Mutating a nanobody against a Porphyromonadaceae DUF4286 domain-containing protein

The target, a DUF4286 domain-containing protein from Porphyromonadaceae: MILYNTTFVLAPSTEIDFLSFMREVYIPALKADVLVHTPRLHRITTQDKDANALSFALHFYAEGEPHLQDILSNTGLRIADLLVKRFGEQVLGFSTIMHEVE

The starting nanobody, numbered sequentially rather than by an antibody scheme: DVQLVESGGGLVQPGGSLRLSCAASGFTSSLAEMGWFRQAPGKEREFIGAIDVETGIRFYAVSVKGRFTISRDNSKNTLYLQMNSLRPEDTAVYYCAASERLVFFPTRYKYWGQGTLVTVSS

Folding the sequences together gives this model.
Amino acid sequence: MILYNTTFVLAPSTEIDFLSFMREVYIPALKADVLVHTPRLHRITTQDKDANALSFALHFYAEGEPHLQDILSNTGLRIADLLVKRFGEQVLGFSTIMHEVE
Amino acid sequence: DVQLVESGGGLVQPGGSLRLSCAASGFTSSLAEMGWFRQAPGKEREFIGAIDVETGIRFYAVSVKGRFTISRDNSKNTLYLQMNSLRPEDTAVYYCAASERLVFFPTRYKYWGQGTLVTVSS
């Protein structure tokens, strides 16, 4: 299984709208993709050196590389477009692809 | 910094093929993702597809999936776009872009080329 994580960074003033969007649009769209396994959203706890930014991590598992490519090409691009249209630069995001060791 | 230069654009007939190149120079070892975009006259810039430099994982916009293929030559730091079954609606300026991180939001790439024109016309 491959873990795909996206870290979102946003200001506290954007938190309520962001979490509503994630609950109502983003996560339901991920759950509807049969190739997506176990989508989970977490708040990232920091040392609080930057009180002006909040971070959240959303991860899911894909069975293999072809499955991840399919997810990203279809569901991934669609929900990313929706998020950008809703929040613009208020929400920044970047991703990490991780493989299990062993 | 990184500099990107596209080449290979030109005039091609519908149904034809064309291969675009993007030469990367500078601190290219810091790049994590590279991608292709296009912009037709009077339209917003459109994401075509991207490749993760380390893993080779690729993804494509629905409008080009199955017709366009992204590849990369690590030894030359060159990104390619193979375009097959070209249509008049593929007419656009094609841009190469790159980022030092995997970018979930394709419109936020840090480095951009100047573009190369592709015209699909009979």
């Amino acid at each position: 299984m491959i873990l795909y994580n996206t870290t979102f960074v946003l200001a506290p003033s954007t938190e309520i709208d962001f979490l509503s969007f994630m609950r109502e649009v983003y996560i339901p769209a991920l759950k509807a993709d049969v190739l997506v396994h176990t989508p989970r959203l977490h708040r990232i706890t920091t040392q609080d050196k930057d009180a002006n930014a909040l971070s959240f991590a959303l991860h899911f598992y894909a069975e293999g590389e072809p499955h991840l490519q399919d997810i990203l090409s279809n569901t991934g691009l669609r929900i990313a477009d929706l998020l950008v249209k809703r929040f613009g630069e208020q929400v920044l995001g970047f991703s990490t692809i991780m493989h299990e060791v062993e | 910094d990184v500099q990107l230069v596209e080449s290979g654009g030109g005039l091609v007939q519908p149904g034809g093929s064309l291969r675009l190149s993007c030469a990367a120079s500078g601190f290219t070892s810091s790049l994590a993702e590279m991608g292709w975009f296009r912009q037709a006259p009077g339209k917003e810039r459109e994401f075509i597809g991207a490749i993760d430099v380390e893993t080779g994982i690729r993804f494509y916009a629905v409008s080009v999936k199955g017709r366009f293929t992204i590849s990369r030559d690590n030894s030359k730091n060159t990104l390619y776009l193979q375009m097959n079954s070209l249509r008049p609606e593929d007419t656009a300026v094609y841009y190469c872009a790159a980022s030092e991180r995997l970018v979930f939001f394709p419109t936020r790439y840090k480095y951009w080329g100047q573009g190369t024109l592709v015209t699909v016309s009979s």

The structures and binding effects described here, however plausible, were computed and not measured.

Given I57Y and R58Y in CDR2, the binder was predicted to bind far worse than the starting design. Its Ile57 had lain against target Glu65, Gln69 and Ile97, while Arg58 made a backbone hydrogen bond to target Gln69. The variant could not be placed reliably; perhaps two tyrosines were too bulky beside this helix.

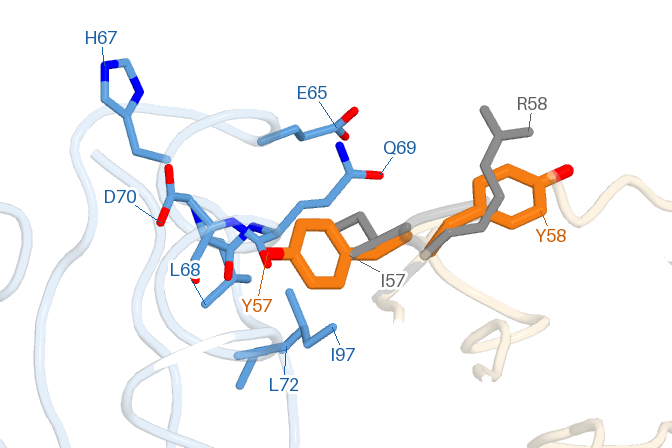
I57Y and R58Y laid onto the earlier pose near target Glu65, Gln69 and Ile97, with old side chains gray, new ones orange and target residues blue. Only one of the repeated predictions is pictured each time, with dashes for its possible hydrogen bonds; the text counts only contacts that most of the models share.

Once F104T and P106V were introduced into CDR3, the modelled binding became far looser. Binder Phe104 had rested against target Thr6, Tyr26 and Ala80, and Pro106 had grazed target Leu77. No dependable pose emerged, possibly because the loop lost both a large hydrophobic ring and the proline's backbone restraint.

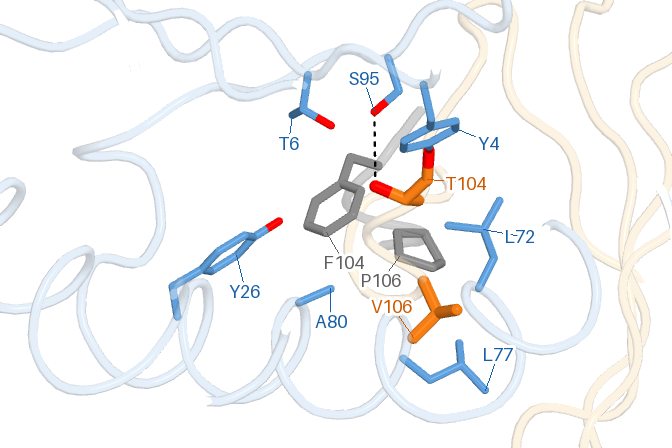
F104T and P106V with target Thr6, Tyr26, Leu77 and Ala80.

The variant with L102W and F105L, set against the starting design, was a far weaker predicted binder. Binder Leu102 had paired its backbone with target Ser95 and contacted Ile97 on that strand, while Phe105 met target Leu83, Val84, Leu92 and Gly93. Tryptophan may have crowded the strand pairing, but the pose was too uncertain to tell.

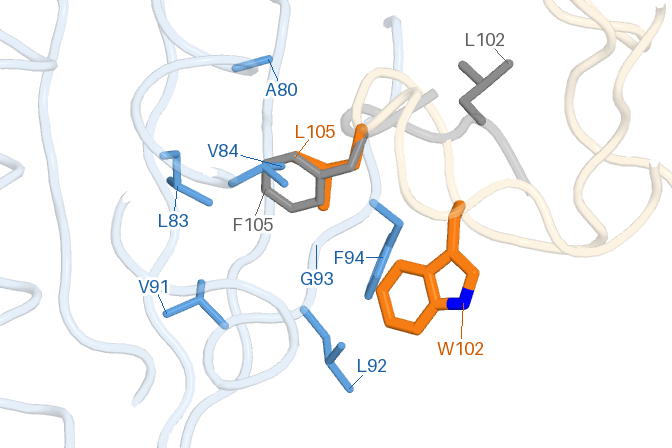
F105L and L102W with target Leu83, Val84, Leu92 and Gly93.

In the model, F105M and R108I appeared to leave the binder much worse at binding. They replaced the ring beside target Leu83 and Val84 with a flexible chain and removed the positive charge next to target Glu89. With no credible placement of the variant, neither change could be singled out.

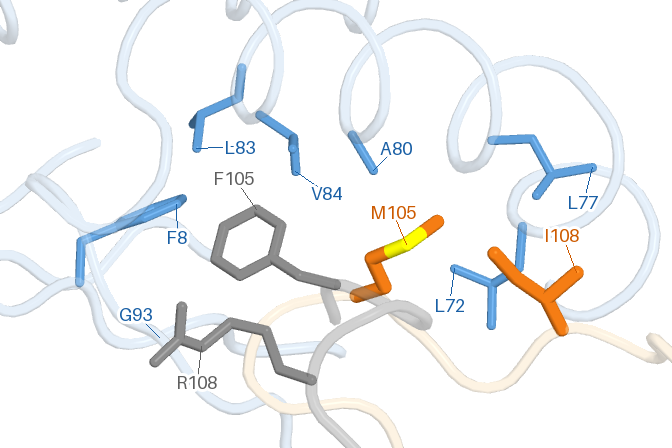
F105M and R108I with target Leu83, Val84 and Gly93.

The computed effect of I57T and R58T was a large drop in target engagement, again without a settled pose. Threonine is branched like isoleucine but smaller and more polar, so at binder position 57 it may have filled the space between the target's helix and Ile97 poorly.

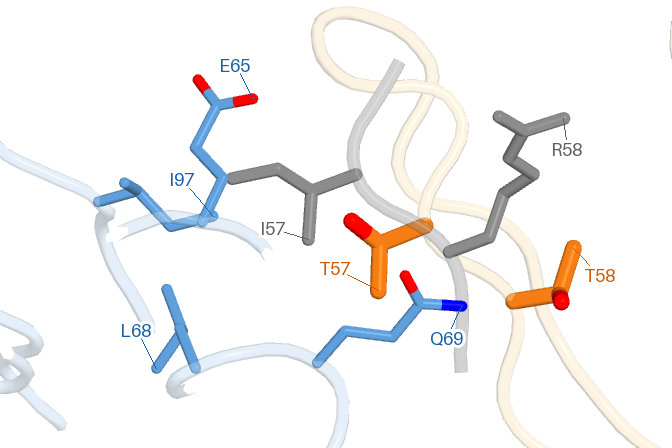
I57T and R58T with target Glu65, Leu68, Gln69 and Ile97.

With T55S and F59V in CDR2, the binder was expected to bind better, and this variant replaced the starting design as the incumbent. Val59 kept the phenylalanine's contacts with target Leu72, Ser73 and Leu77, and Ser55 only brushed target Glu65 and Ile97. In CDR3, Phe104 traded target Thr6 and Tyr26 for Leu72, and Phe105 lost target Leu92. A smaller residue against the helix may have let the loops settle differently, though the two mutations were not separated.

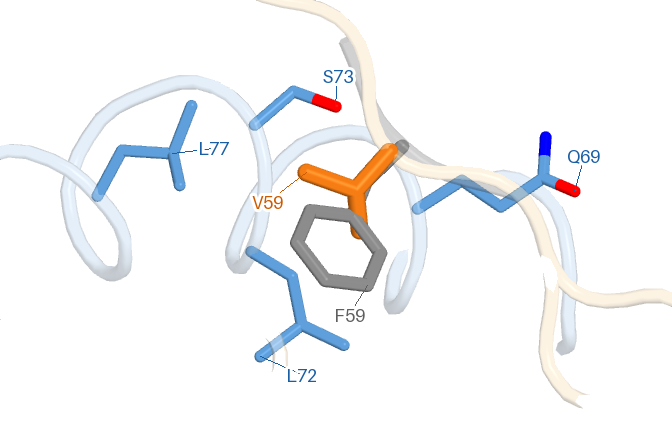
F59V with target Leu72, Ser73 and Leu77.

Once L102I and F105N were added to the new incumbent, predicted binding loosened. Binder Ile102 kept the backbone hydrogen bond with target Ser95 but no longer reached target Ile97. Where Phe105 had covered target Ala80 and Val84, Asn105 met only the latter, and binder Phe104 exchanged target Leu72 for Leu92. Which of these changes mattered was unclear.

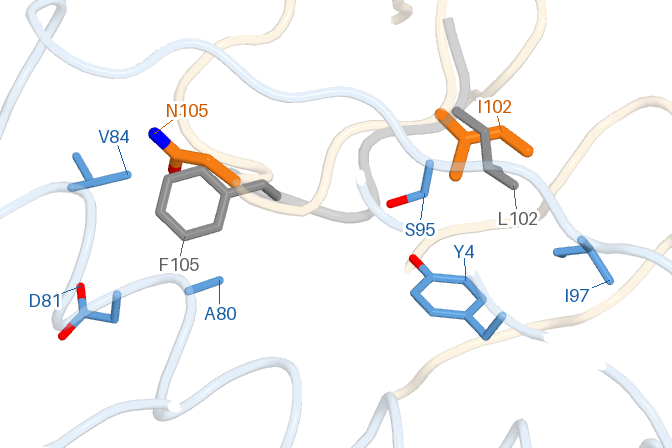
L102I and F105N with target Ala80, Val84, Ser95 and Ile97.

The variant with F105N and R108F, set against the incumbent, was a roughly equivalent binder in the prediction and was not kept. Binder Arg108 had hydrogen-bonded to the backbone of target Gly88 and Val91, formed a salt bridge with target Glu89 and leaned on target Leu92. Phe108 found no lasting partner, and Asn105 only skimmed target Val84. The contacts did not explain why such losses cost so little.

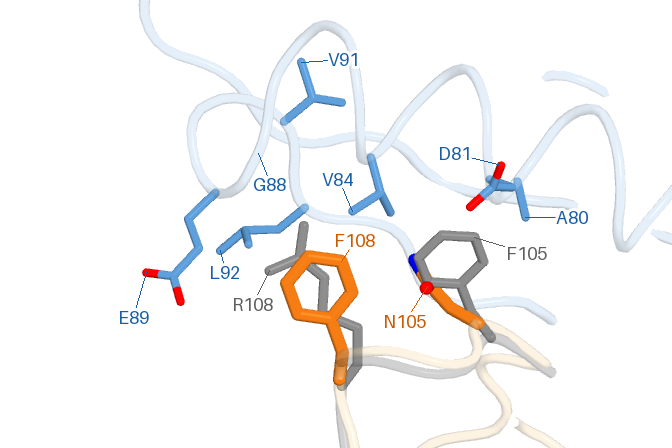
R108F and F105N with target Val84, Gly88, Glu89 and Val91.

In the model, V103T and F105N left the binder far better at binding, and both were carried forward in a new incumbent. Binder Val103 had lightly touched target Gly93 and Phe94; Thr103 added equally faint contact with target Tyr4 and Ser95. Asn105 sat more loosely on target Ala80 and Val84 than the ring had, while binder Pro106 closed onto target Leu77. Threonine offers a hydroxyl at nearly valine's size, which may suit a strand's polar backbone, but these modest changes did not fully explain the gain.

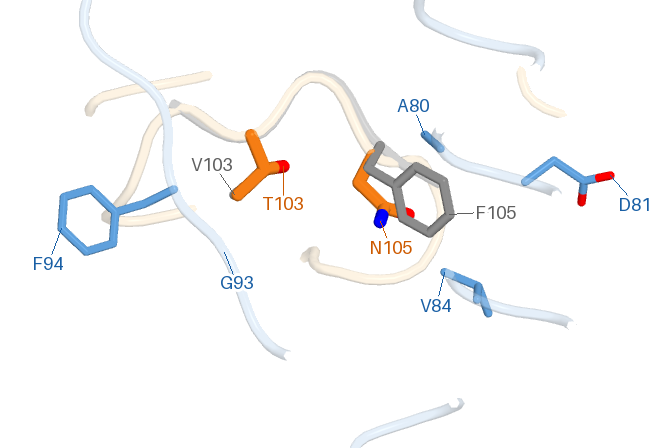
F105N and V103T with target Ala80, Val84, Gly93 and Phe94.

The predicted effect of R58N and T103F was sharply reduced engagement relative to that incumbent. Binder position 58 lost its backbone hydrogen bond to target Gln69, and Phe103 pressed against target Thr6 and Gly93. Although binder Asn105 gained a hydrogen bond to the backbone of target Ala80, Phe104 left target Tyr4 and Pro106 left target Leu77. The new ring may have displaced its neighbours in the loop.

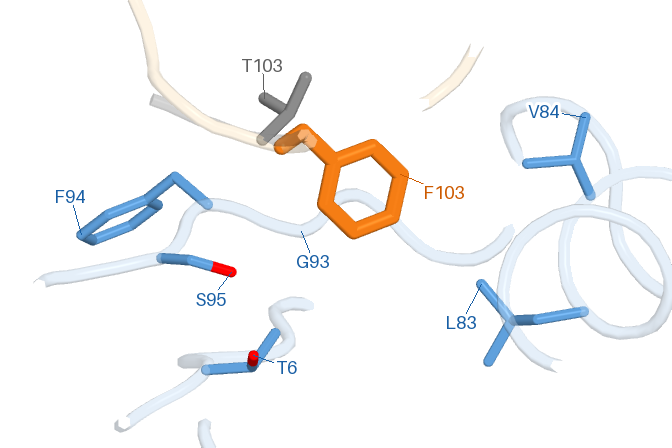
T103F with target Thr6, Gly93 and Phe94.

Given V59Y and R101S, the binder was expected to bind far worse. Its Val59 had fitted against target Leu72, Ser73 and Leu77, and Arg101 had lain on target Phe94. No trustworthy pose was found. Tyrosine might have crowded the helix, and serine was probably too short to reach the target's ring.

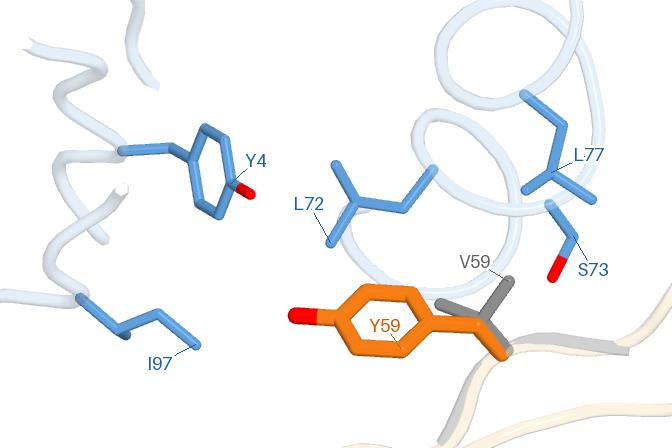
V59Y laid onto the earlier pose, with target Leu72, Ser73 and Leu77.

Once S55T and R108N were made, the modelled binder held the target far more loosely. The pose shifted, neither new residue kept a consistent contact, and binder Ile57 came away from target Leu68. Ser55 had been marginal, whereas Arg108 had hydrogen-bonded to the backbone of target Gly88 and Val91. Those bonds had also vanished in the R108F variant without a net penalty, so their loss alone seemed an incomplete explanation.

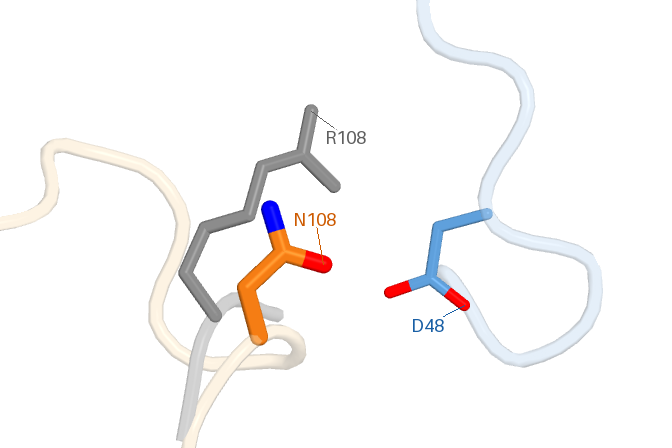
R108N with target Asp48, the old binder laid onto the new pose.

The variant with R101M and L102T, compared with the incumbent, was predicted to bind about equally well and was not retained. Binder Met101 lay on target Phe94 as arginine had, suggesting that a long side chain could serve without a charge. Thr102 lost target Ile97 but preserved the backbone pairing with target Ser95. Binder Ser55 and Asn105 gained packing against target Ile97 and Ala80, respectively, perhaps compensating.

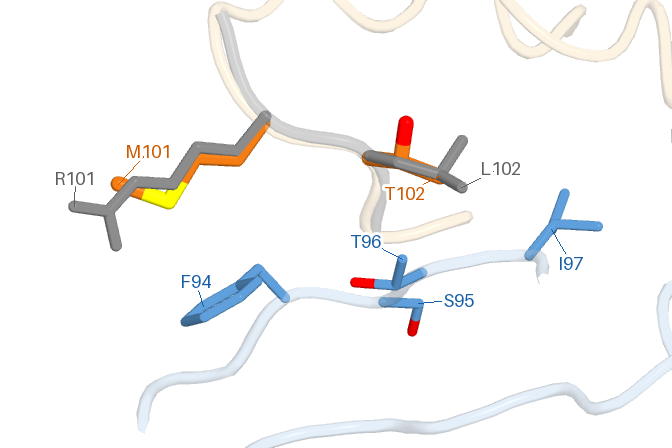
L102T and R101M with target Phe94, Ser95 and Ile97.

In the model, F104L and N105D appeared to make the binder far worse, with no well-defined pose. Its Phe104 had bridged target Tyr4 and Leu72, and Asn105 had hovered by target Ala80 and Val84. Leucine may have underfilled the ring's site, while aspartate would have brought a negative charge to a nonpolar patch near target Asp81.

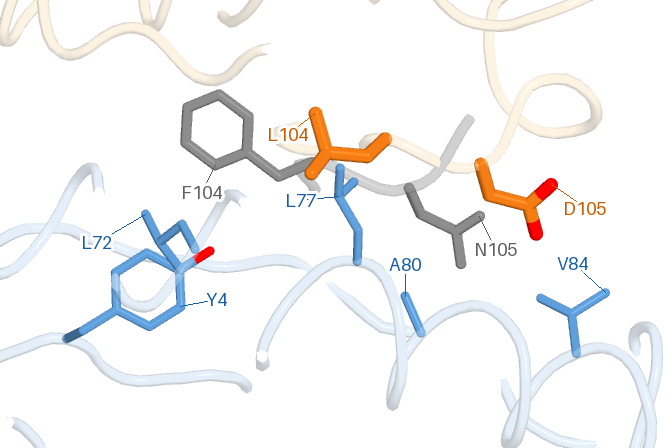
F104L and N105D laid onto the earlier pose, with target Tyr4, Leu72, Ala80 and Val84.

The computed effect of L102H and P106V was a steep fall in engagement. Binder Leu102 had lain along target Ser95 and Ile97, and Pro106 against target Leu77. The variant's placement was unreliable, but a polar ring on the strand or a less restrained loop could have disturbed CDR3.

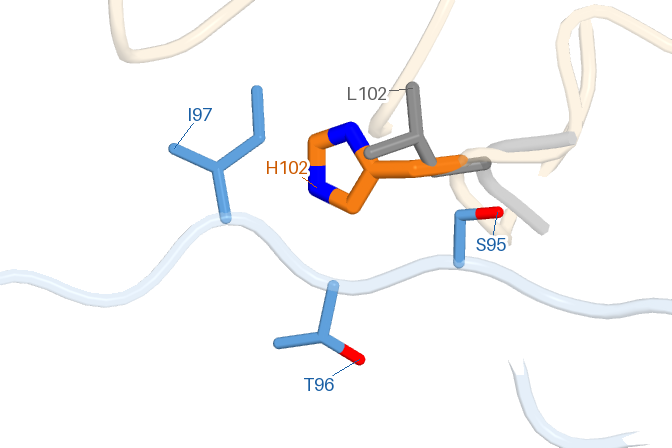
L102H with target Ser95, Thr96 and Ile97.

With I57L and P106V, the binder was predicted to bind far worse. Its Ile57 had contacted target Glu65, Leu68, Gln69 and Ile97, of which leucine retained only Leu68. Val106 met target Gly93, where proline had met Leu77. Binder Thr107 left target Val84 and hydrogen-bonded to the backbone of target Gly93, while Arg108 traded its bonds to target Gly88 and Val91 for a salt bridge with Glu89. Even these modest changes of shape apparently rearranged the contacts of both loops.

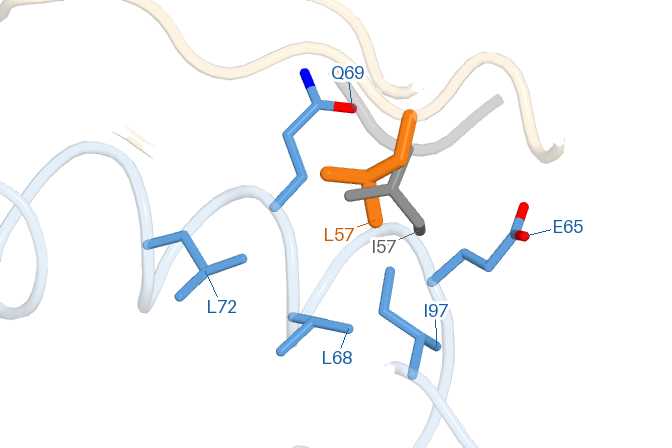
I57L with target Glu65, Leu68, Gln69 and Ile97.

The best design overall carried T55S, F59V, V103T and F105N, and was predicted to bind far better than the start, with a confidently modelled interface: DVQLVESGGGLVQPGGSLRLSCAASGFTSSLAEMGWFRQAPGKEREFIGAIDVESGIRVYAVSVKGRFTISRDNSKNTLYLQMNSLRPEDTAVYYCAASERLTFNPTRYKYWGQGTLVTVSS

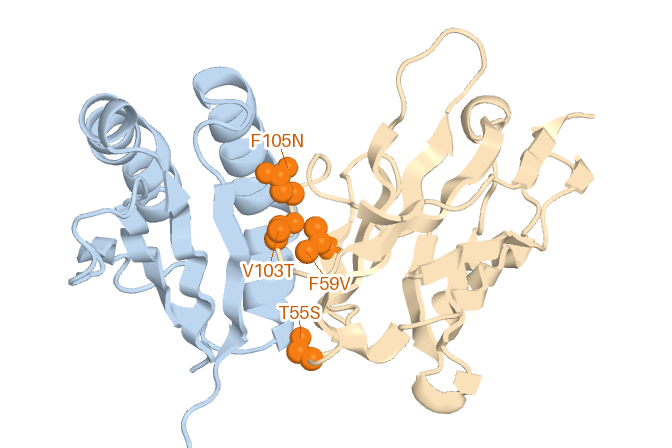
The final complex, with the target pale blue, the binder pale orange and the side chains that differ from the start as orange spheres.

The predictions favored a binder that gripped both the target's helices and its neighbouring strands. On the helical side, binder Ile57, Val59 and framework Phe47 supplied hydrophobic packing from target Glu65 to Leu77, with backbone hydrogen bonds from binder Arg58 and Tyr60. In CDR3, the preferred arrangement was a long side chain at 101 over target Phe94, a non-aromatic residue at 102 paired with target Ser95, phenylalanine at 104 between target Tyr4 and Leu72, and proline at 106 against target Leu77. Binder Thr107 and Arg108 completed the interface at target Val84 and the following loop, though the arginine was not always needed.

Small, neutral polar residues at binder positions 55, 103 and 105 did well in combination. The predictions disfavored variants that put new aromatic rings at 57 to 59, 102 or 103, placed an acid at 105, or replaced Ile57, Arg58, Phe104 or Pro106. Because mutations always came in pairs, each preference at a single position remained an inference.